The binder covered a patch where the target's helices, strands and loops brought aromatic and aliphatic side chains together, with charged residues around them. The target was a LAGLIDADG homing endonuclease domain-containing protein from Leptosphaeria maculans, possibly just one domain of it, and the binder was an 81-residue helical minibinder. Nothing here was measured: every structure and outcome was computed.

Target sequence: MDAEGCFFVKSLYNKNNELRFVLGCQITQHSRDSLVMHKICSFFNCGRVEVSRMIYDNYVVTKLPDINKIIIPFFTKYPIRGSKRKEFECWVDVAKLMSSKAHLTKEGSEKILQTKLQMNTFRKEDGNN

Starting binder: MKSLKEFLDIFSILYNFFRAQVENPEEKESFDLLADELFEKGNFKRAKELYLEIKKEYDSEELSGLYKFLDDVFAEIEKEQ

Folding the sequences together gives this model.
């Protein structure tokens, strides 16, 4: 089993129907040695480890400053290819929109939602969901 | 980085992420053999020789990220030896 990576944009509605976004990335690995996943946190100096379904460890980064200063530069140095590269580029566009606080406007929120739908299209083309 | 073992543990996870993006089956199999020599067996000299053969044979701009990643892995191994 191989490690899998995912760039995501989550849209959430609070109790007042206010739209909110969470931008993040994760690397998922079958739990064999959870200490290694924590070492990734030290390597990047950001992120956290979350356990899923008791058998998977996830390295997760959701803080926008860490995404902008650490994660995006890492994958610029080590470029991703194929449909995941297209997915990554959309993800970076969302990071820019959120950094300029465009997500606090109707126009910017609509643009983020369109970009999220586009990202889902690239996942389906690879057969990933 | 505290030790070579810790370095290799971290990079084996990151390596698997990049290797999963390789589409050519023969090329992917070559990277599987490399991973076995490098991360499972610790045969660094043999792993380096295999890596150089892979680059020579497949030298793909679409894999520039993986090649740069592996270059940095081997540089760290050589620094620690």

At the outset, the binder's helix 1 laid Ile10, Phe11, Ile13, Phe17 and Phe18 across a target surface that included Val36, Ile40, Phe43, Phe74 and Phe75. Its helix 4 gathered Lys68, Phe69 and Asp72 around target Tyr78.

The first candidate, F17I, raised predicted affinity and became the running best. In helix 1, the phenylalanine had rested against target Gly5 and Phe75. Isoleucine kept Phe75 and reached target Ile27, while binder Tyr-free Phe18 picked up target Ile80 and binder Asn16 left target Ala3. The smaller, branched side chain may have let the helix settle more snugly.

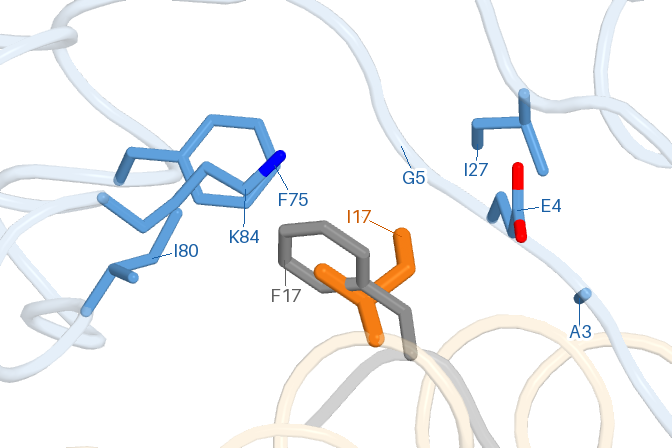
F17I near target Gly5, Ile27 and Phe75, with the old side chain gray, the new one orange and target residues blue. In every panel, a dashed line is a polar contact in that particular model; a bond that most other predictions lack is treated as absent in the text.

With L14V, predicted affinity fell. Leucine had extended from helix 1 to target Phe44, whereas valine met target Phe74 instead. Contacts shifted along the helix, and binder Phe11 lost target Phe43. Valine was probably too short to fill this aromatic recess.

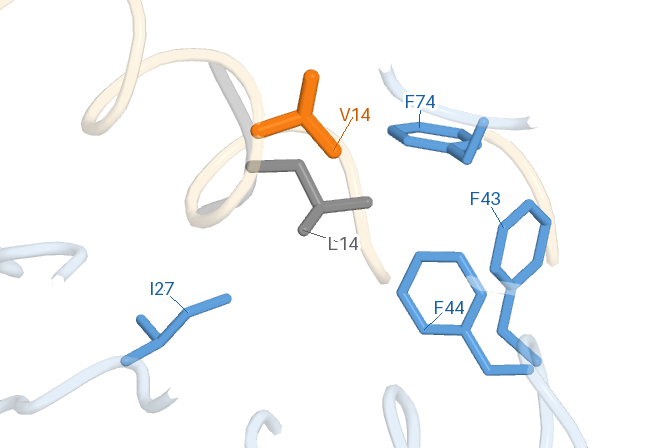
L14V among target Ile27, Phe43, Phe44 and Phe74.

G65Y, in helix 4, lowered predicted affinity sharply. Glycine had only grazed target Tyr78 and Pro79, and with tyrosine there the binder could not be placed reliably. A likely reading is that the helix passed too close to the target loop to admit a ring.

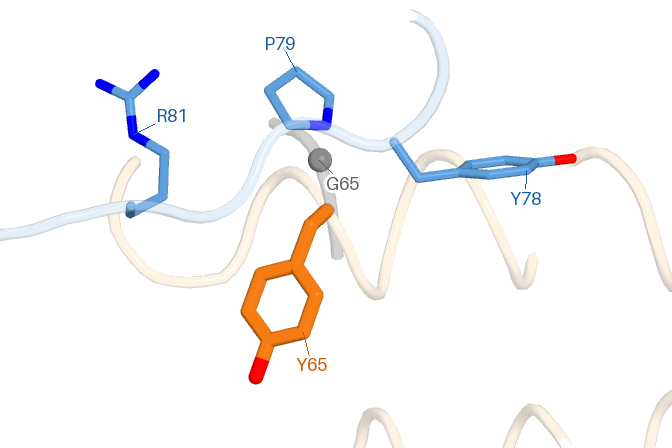
G65Y beside target Tyr78, Pro79 and Arg81.

Predicted affinity rose with I13V+F18Y, and both helix 1 mutations were carried forward. Val13 held the same target partners as isoleucine: Gln29, Val36 and Ile40. Tyr18 gave up target Phe74 but stayed against Phe75, Tyr78 and Ile80, adding a hydrogen bond to the Tyr78 backbone. Binder Glu27 also gained a salt bridge to target Arg81. A ring that both packs and bonds is an appealing explanation, but neither mutation was tested alone.

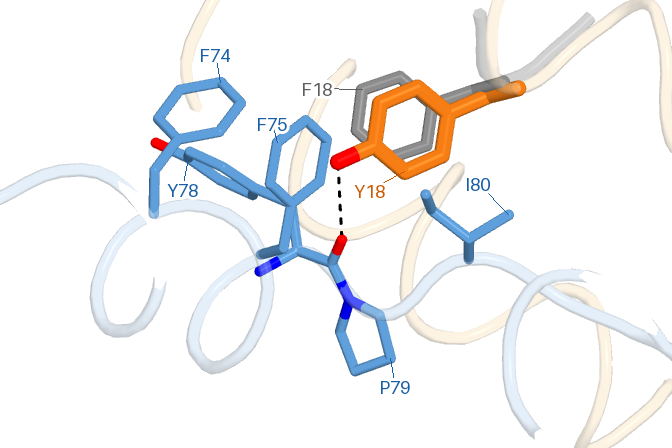
F18Y with target Phe74, Phe75, Tyr78 and Ile80.

F39Y brought predicted affinity down. Neither ring at this helix 2 position made lasting contact with the target. Elsewhere, binder Met1 and Phe11 lost target Phe43, while binder Glu61 gained a salt bridge to target Arg81. The effect was presumably indirect, and the contacts did not settle its cause.

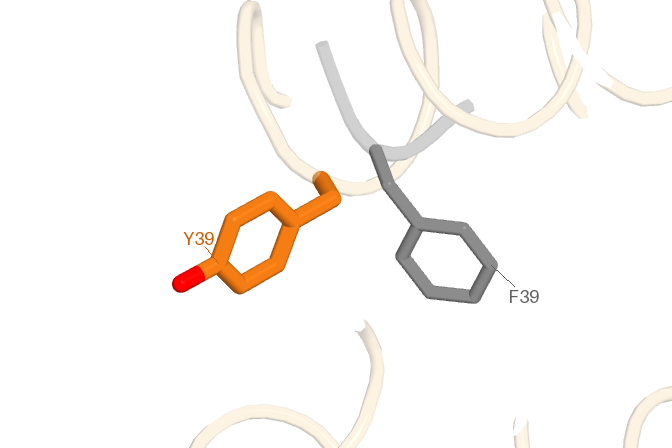
F39Y on the binder, with no target residue near enough to draw.

N16V produced a large fall in predicted affinity. Asparagine in helix 1 had sat against target Ala3; valine merely brushed target Met1 and Ala3, and binder Leu14 lost target Phe44. This edge of the site may prefer a polar side chain, and valine's branching also suits a helix poorly.

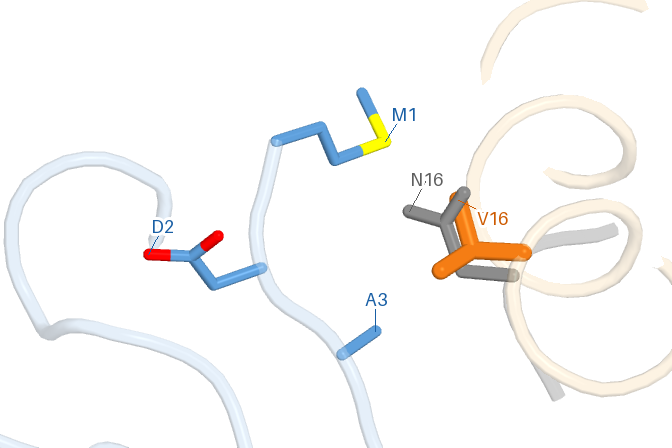
N16V next to target Met1, Asp2 and Ala3.

For E40F+L63D, predicted affinity fell. Binder position 40, in helix 2, had no stable target partner before or after. In helix 4, Leu63 had leaned on target Arg81, but aspartate only skimmed target Pro79 and formed no salt bridge with the arginine. Losing the nonpolar packing may have been the cost, although E40F could have contributed.

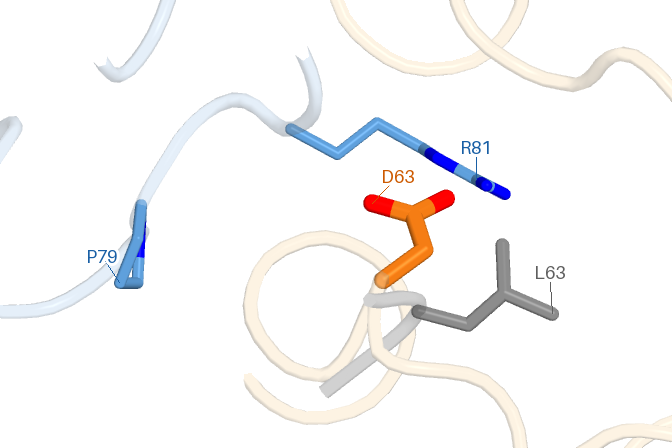
L63D near target Pro79 and Arg81.

The K68W candidate lowered predicted affinity. Lysine in helix 4 had lain along target Lys77 and Tyr78, while tryptophan covered Tyr78 and Pro79. The larger ring thus traded one partner for another, and perhaps fitted this rim less well than a flexible, charged chain.

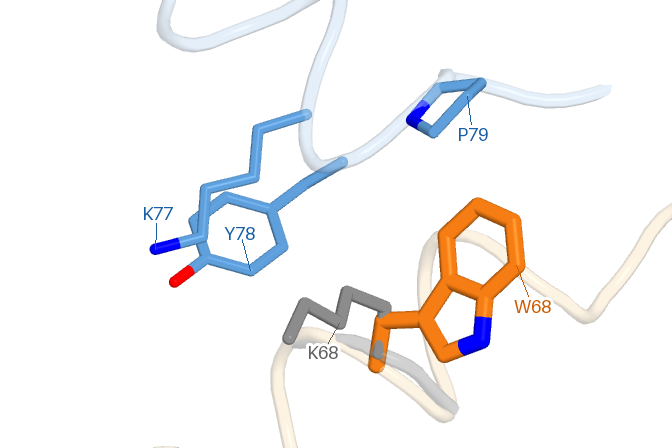
K68W against target Lys77, Tyr78 and Pro79.

Predicted affinity fell steeply with D9P+D72S. Binder Asp9 had formed a salt bridge with target Lys39, which proline could not replace, and proline may also have distorted helix 1. In helix 4, Ser72 still touched target Tyr78 but lacked the aspartate's hydrogen bond to it and its salt bridge to target Lys77. Either set of losses could have mattered.

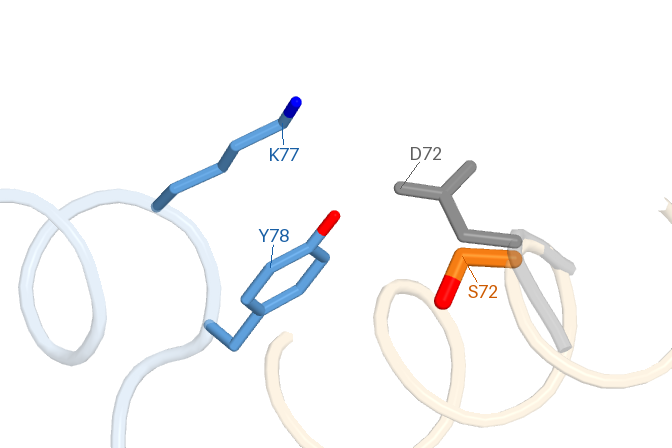
D72S with target Lys77 and Tyr78.

V22A+G65D sent predicted affinity far below that of the running best. Binder Val22, in a loop, had made only glancing contact with target Arg81, as Gly65 had with target Tyr78 and Pro79. The candidate had no dependable binding geometry. Crowding at position 65 would agree with G65Y, though V22A was not ruled out.

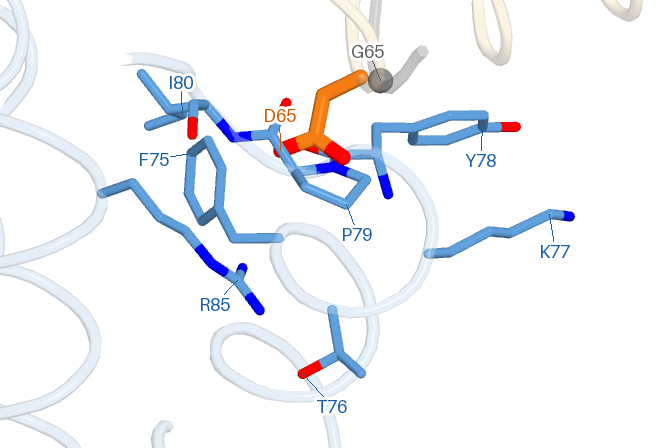
G65D laid onto the earlier design's pose, near target Lys77, Tyr78, Pro79 and Ile80.

E6L+F11T, both in helix 1, caused a large fall in predicted affinity. Leu6 still lay against target Lys39, though without glutamate's complementary charge. Thr11 lost the phenylalanine's contact with target Phe43, and binder Met1 and Leu14 came away from target Phe43 and Phe44, respectively. Together the mutations seem to have loosened the helix from this aromatic pair.

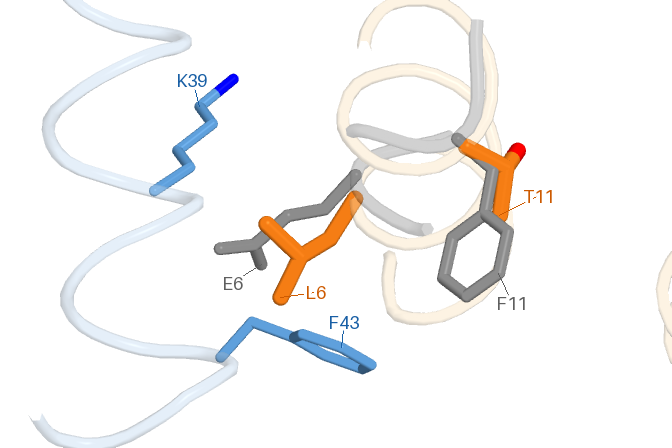
E6L+F11T beside target Lys39 and Phe43.

With E27Y+A35R in helix 2, predicted affinity went down. Tyr27 forfeited the salt bridge to target Arg81 and found no steady replacement, while position 35 had no regular partner either way. Binder Leu63 also left Arg81, and Ile10 and Leu14 lost target Ile40 and Phe44. The acid may have helped hold the arginine in place.

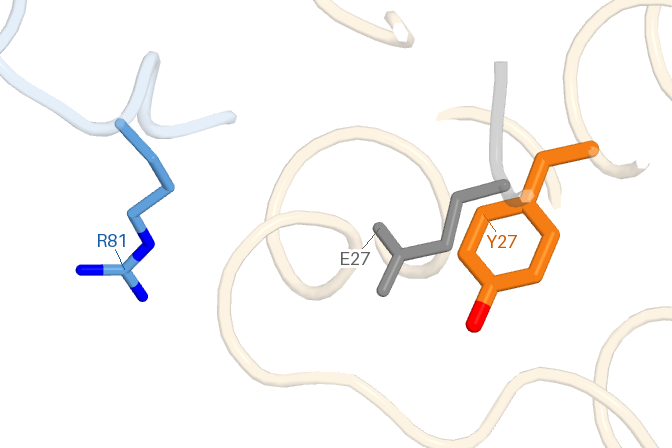
E27Y and target Arg81.

L14I+Q21E left predicted affinity about level, and the running best stood. In helix 1, Ile14 kept target Phe44 and Phe74, consistent with its matching leucine in size where valine had not. Glu21 retained glutamine's packing against target Ile80, Arg81 and Lys84, though it brought a negative charge near target Asp126.

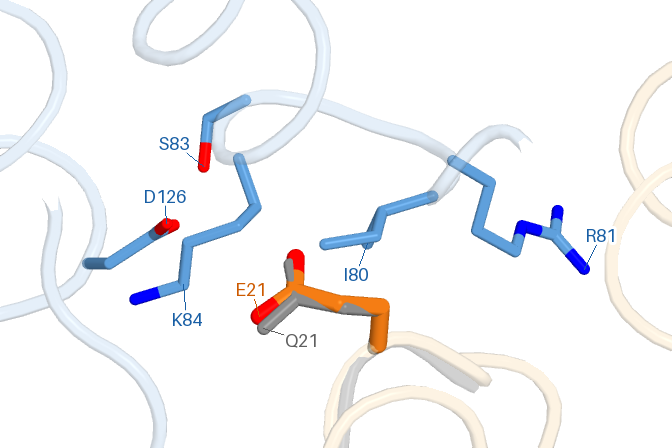
Q21E among target Ile80, Arg81, Lys84 and Asp126.

F11V+Y18F made little difference to predicted affinity and was not kept. Val11 lost target Phe43, but binder Leu14 picked it up, possibly compensating. Phe18 held target Phe75, Tyr78 and Ile80 without the backbone hydrogen bond. That cautions against crediting the earlier gain to the tyrosine hydroxyl alone.

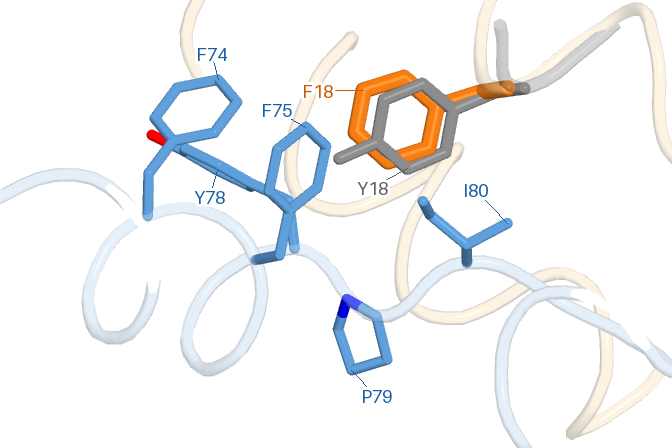
Y18F with target Phe75, Tyr78 and Ile80.

Predicted affinity fell for I17L+R19W. Binder Ile17 had contacted target Ile27, and leucine added target Glu4 and Phe75. Position 19 had no persistent partner as either arginine or tryptophan, and binder Met1 lost target Phe43. The contacts offered no clear explanation, but touching more residues was evidently not enough.

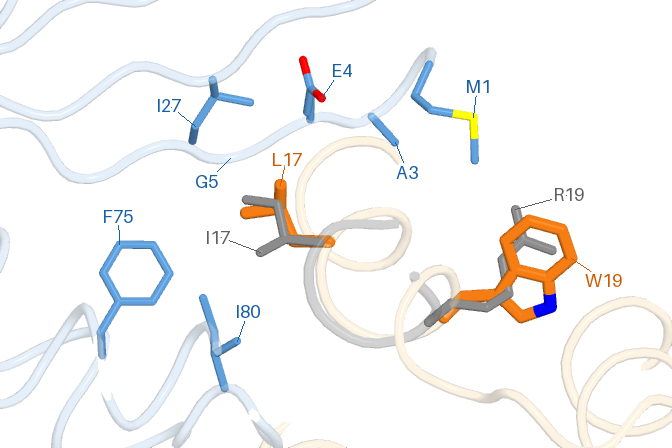
I17L+R19W with target Glu4, Gly5, Ile27 and Phe75.

I10M+N16Q lowered predicted affinity greatly. Met10 kept target Ile40 and Phe43 but lost Lys39, while Gln16 still met target Ala3. Farther along helix 1, binder Gln21 left target Lys84. Both replacements were longer and may have displaced the helix, though their shares could not be separated.

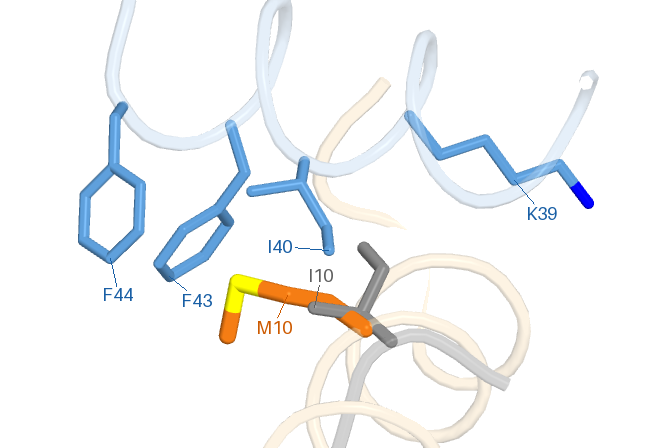
I10M among target Lys39, Ile40, Phe43 and Phe44.

With I10W+G65F, predicted affinity fell heavily. Binder Ile10 had nestled among target Lys39, Ile40 and Phe43, and Gly65 had skirted target Tyr78 and Pro79. With both enlarged, no trustworthy arrangement of the complex emerged. Given G65Y, the ring at position 65 might have sufficed, so this said little about tryptophan itself.

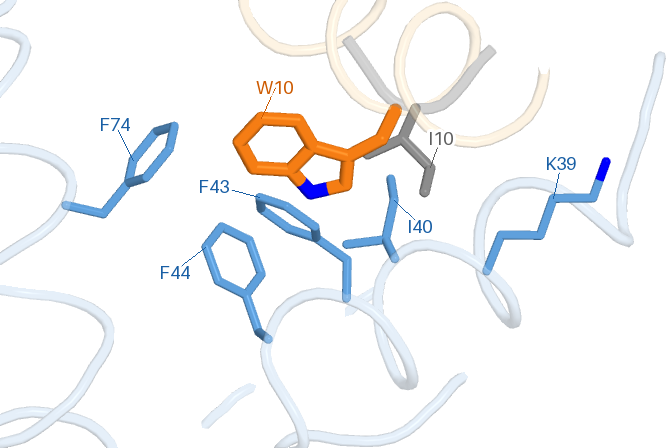
I10W laid onto the earlier design's pose, with target Lys39, Ile40, Phe43 and Phe44.

N16D+E62D raised predicted affinity and became the running best. Binder Asp16 kept target Ala3, added Asp2 and hydrogen-bonded to the Ala3 backbone. In helix 4, Glu62 had simply rested against target Arg81; Asp62 also formed a salt bridge with it and a hydrogen bond to the backbone of target Gly82. Short carboxylates appeared well placed at both edges of the site, although either could have supplied most of the gain.

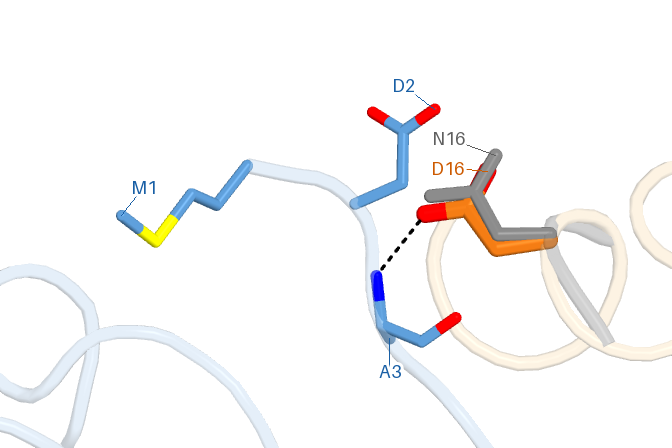
N16D beside target Met1, Asp2 and Ala3.

E6L+I10L made predicted affinity fall sharply. Binder Glu6 and Ile10 had both touched target Lys39, with Ile10 also meeting Ile40 and Phe43, and the mutated binder could not be positioned with confidence. Isoleucine's shape may matter here, but E6L had appeared in another large fall and was equally suspect.

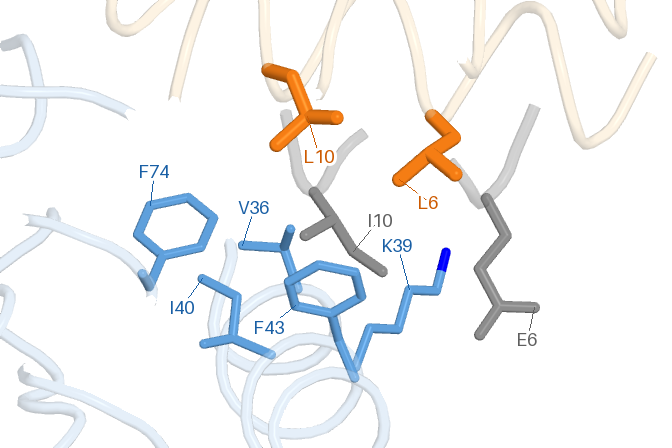
E6L+I10L laid onto the earlier design's pose, near target Val36, Lys39, Ile40 and Phe43.

The best design overall carried I13V+N16D+F17I+F18Y+E62D. Its predicted affinity was far above that of the start, and its interface was modelled with confidence.

Final binder: MKSLKEFLDIFSVLYDIYRAQVENPEEKESFDLLADELFEKGNFKRAKELYLEIKKEYDSEDLSGLYKFLDDVFAEIEKEQ

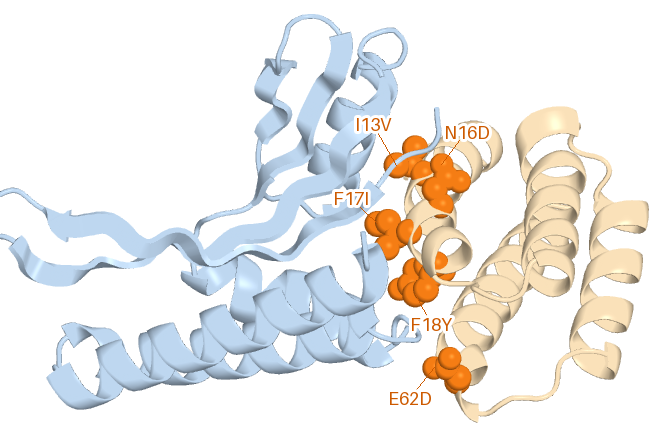
The whole final complex, with the target pale blue, the binder pale orange and side chains that differ from the start as orange spheres.

Against this target, the predictions favored a closely fitted hydrophobic face on binder helix 1. Ile10 met target Lys39, Ile40 and Phe43; Val13 met target Val36 and Ile40; and a leucine-sized residue at position 14 spanned target Phe44 and Phe74. Isoleucine at position 17, against target Ile27, was the only gain traced to a single mutation. An aromatic ring at position 18 covered target Phe75, Tyr78 and Ile80, with its hydroxyl apparently optional.

Around that core, they favored acids able to reach target backbone or basic side chains: binder Asp16 at target Ala3, Asp9 at target Lys39, and Glu27 and Asp62 at target Arg81. On helix 4, they favored keeping Leu63 against that arginine, and Lys68 and Asp72 against target Tyr78. Much of this evidence came from paired mutations. The clearest things to avoid were bulk in place of binder Gly65, valine at position 14 or 16, and tryptophan at 68. Proline in helix 1 and replacement of Glu6 or Ile10 also looked risky, and no candidate that introduced a new aromatic residue away from the interface improved the prediction.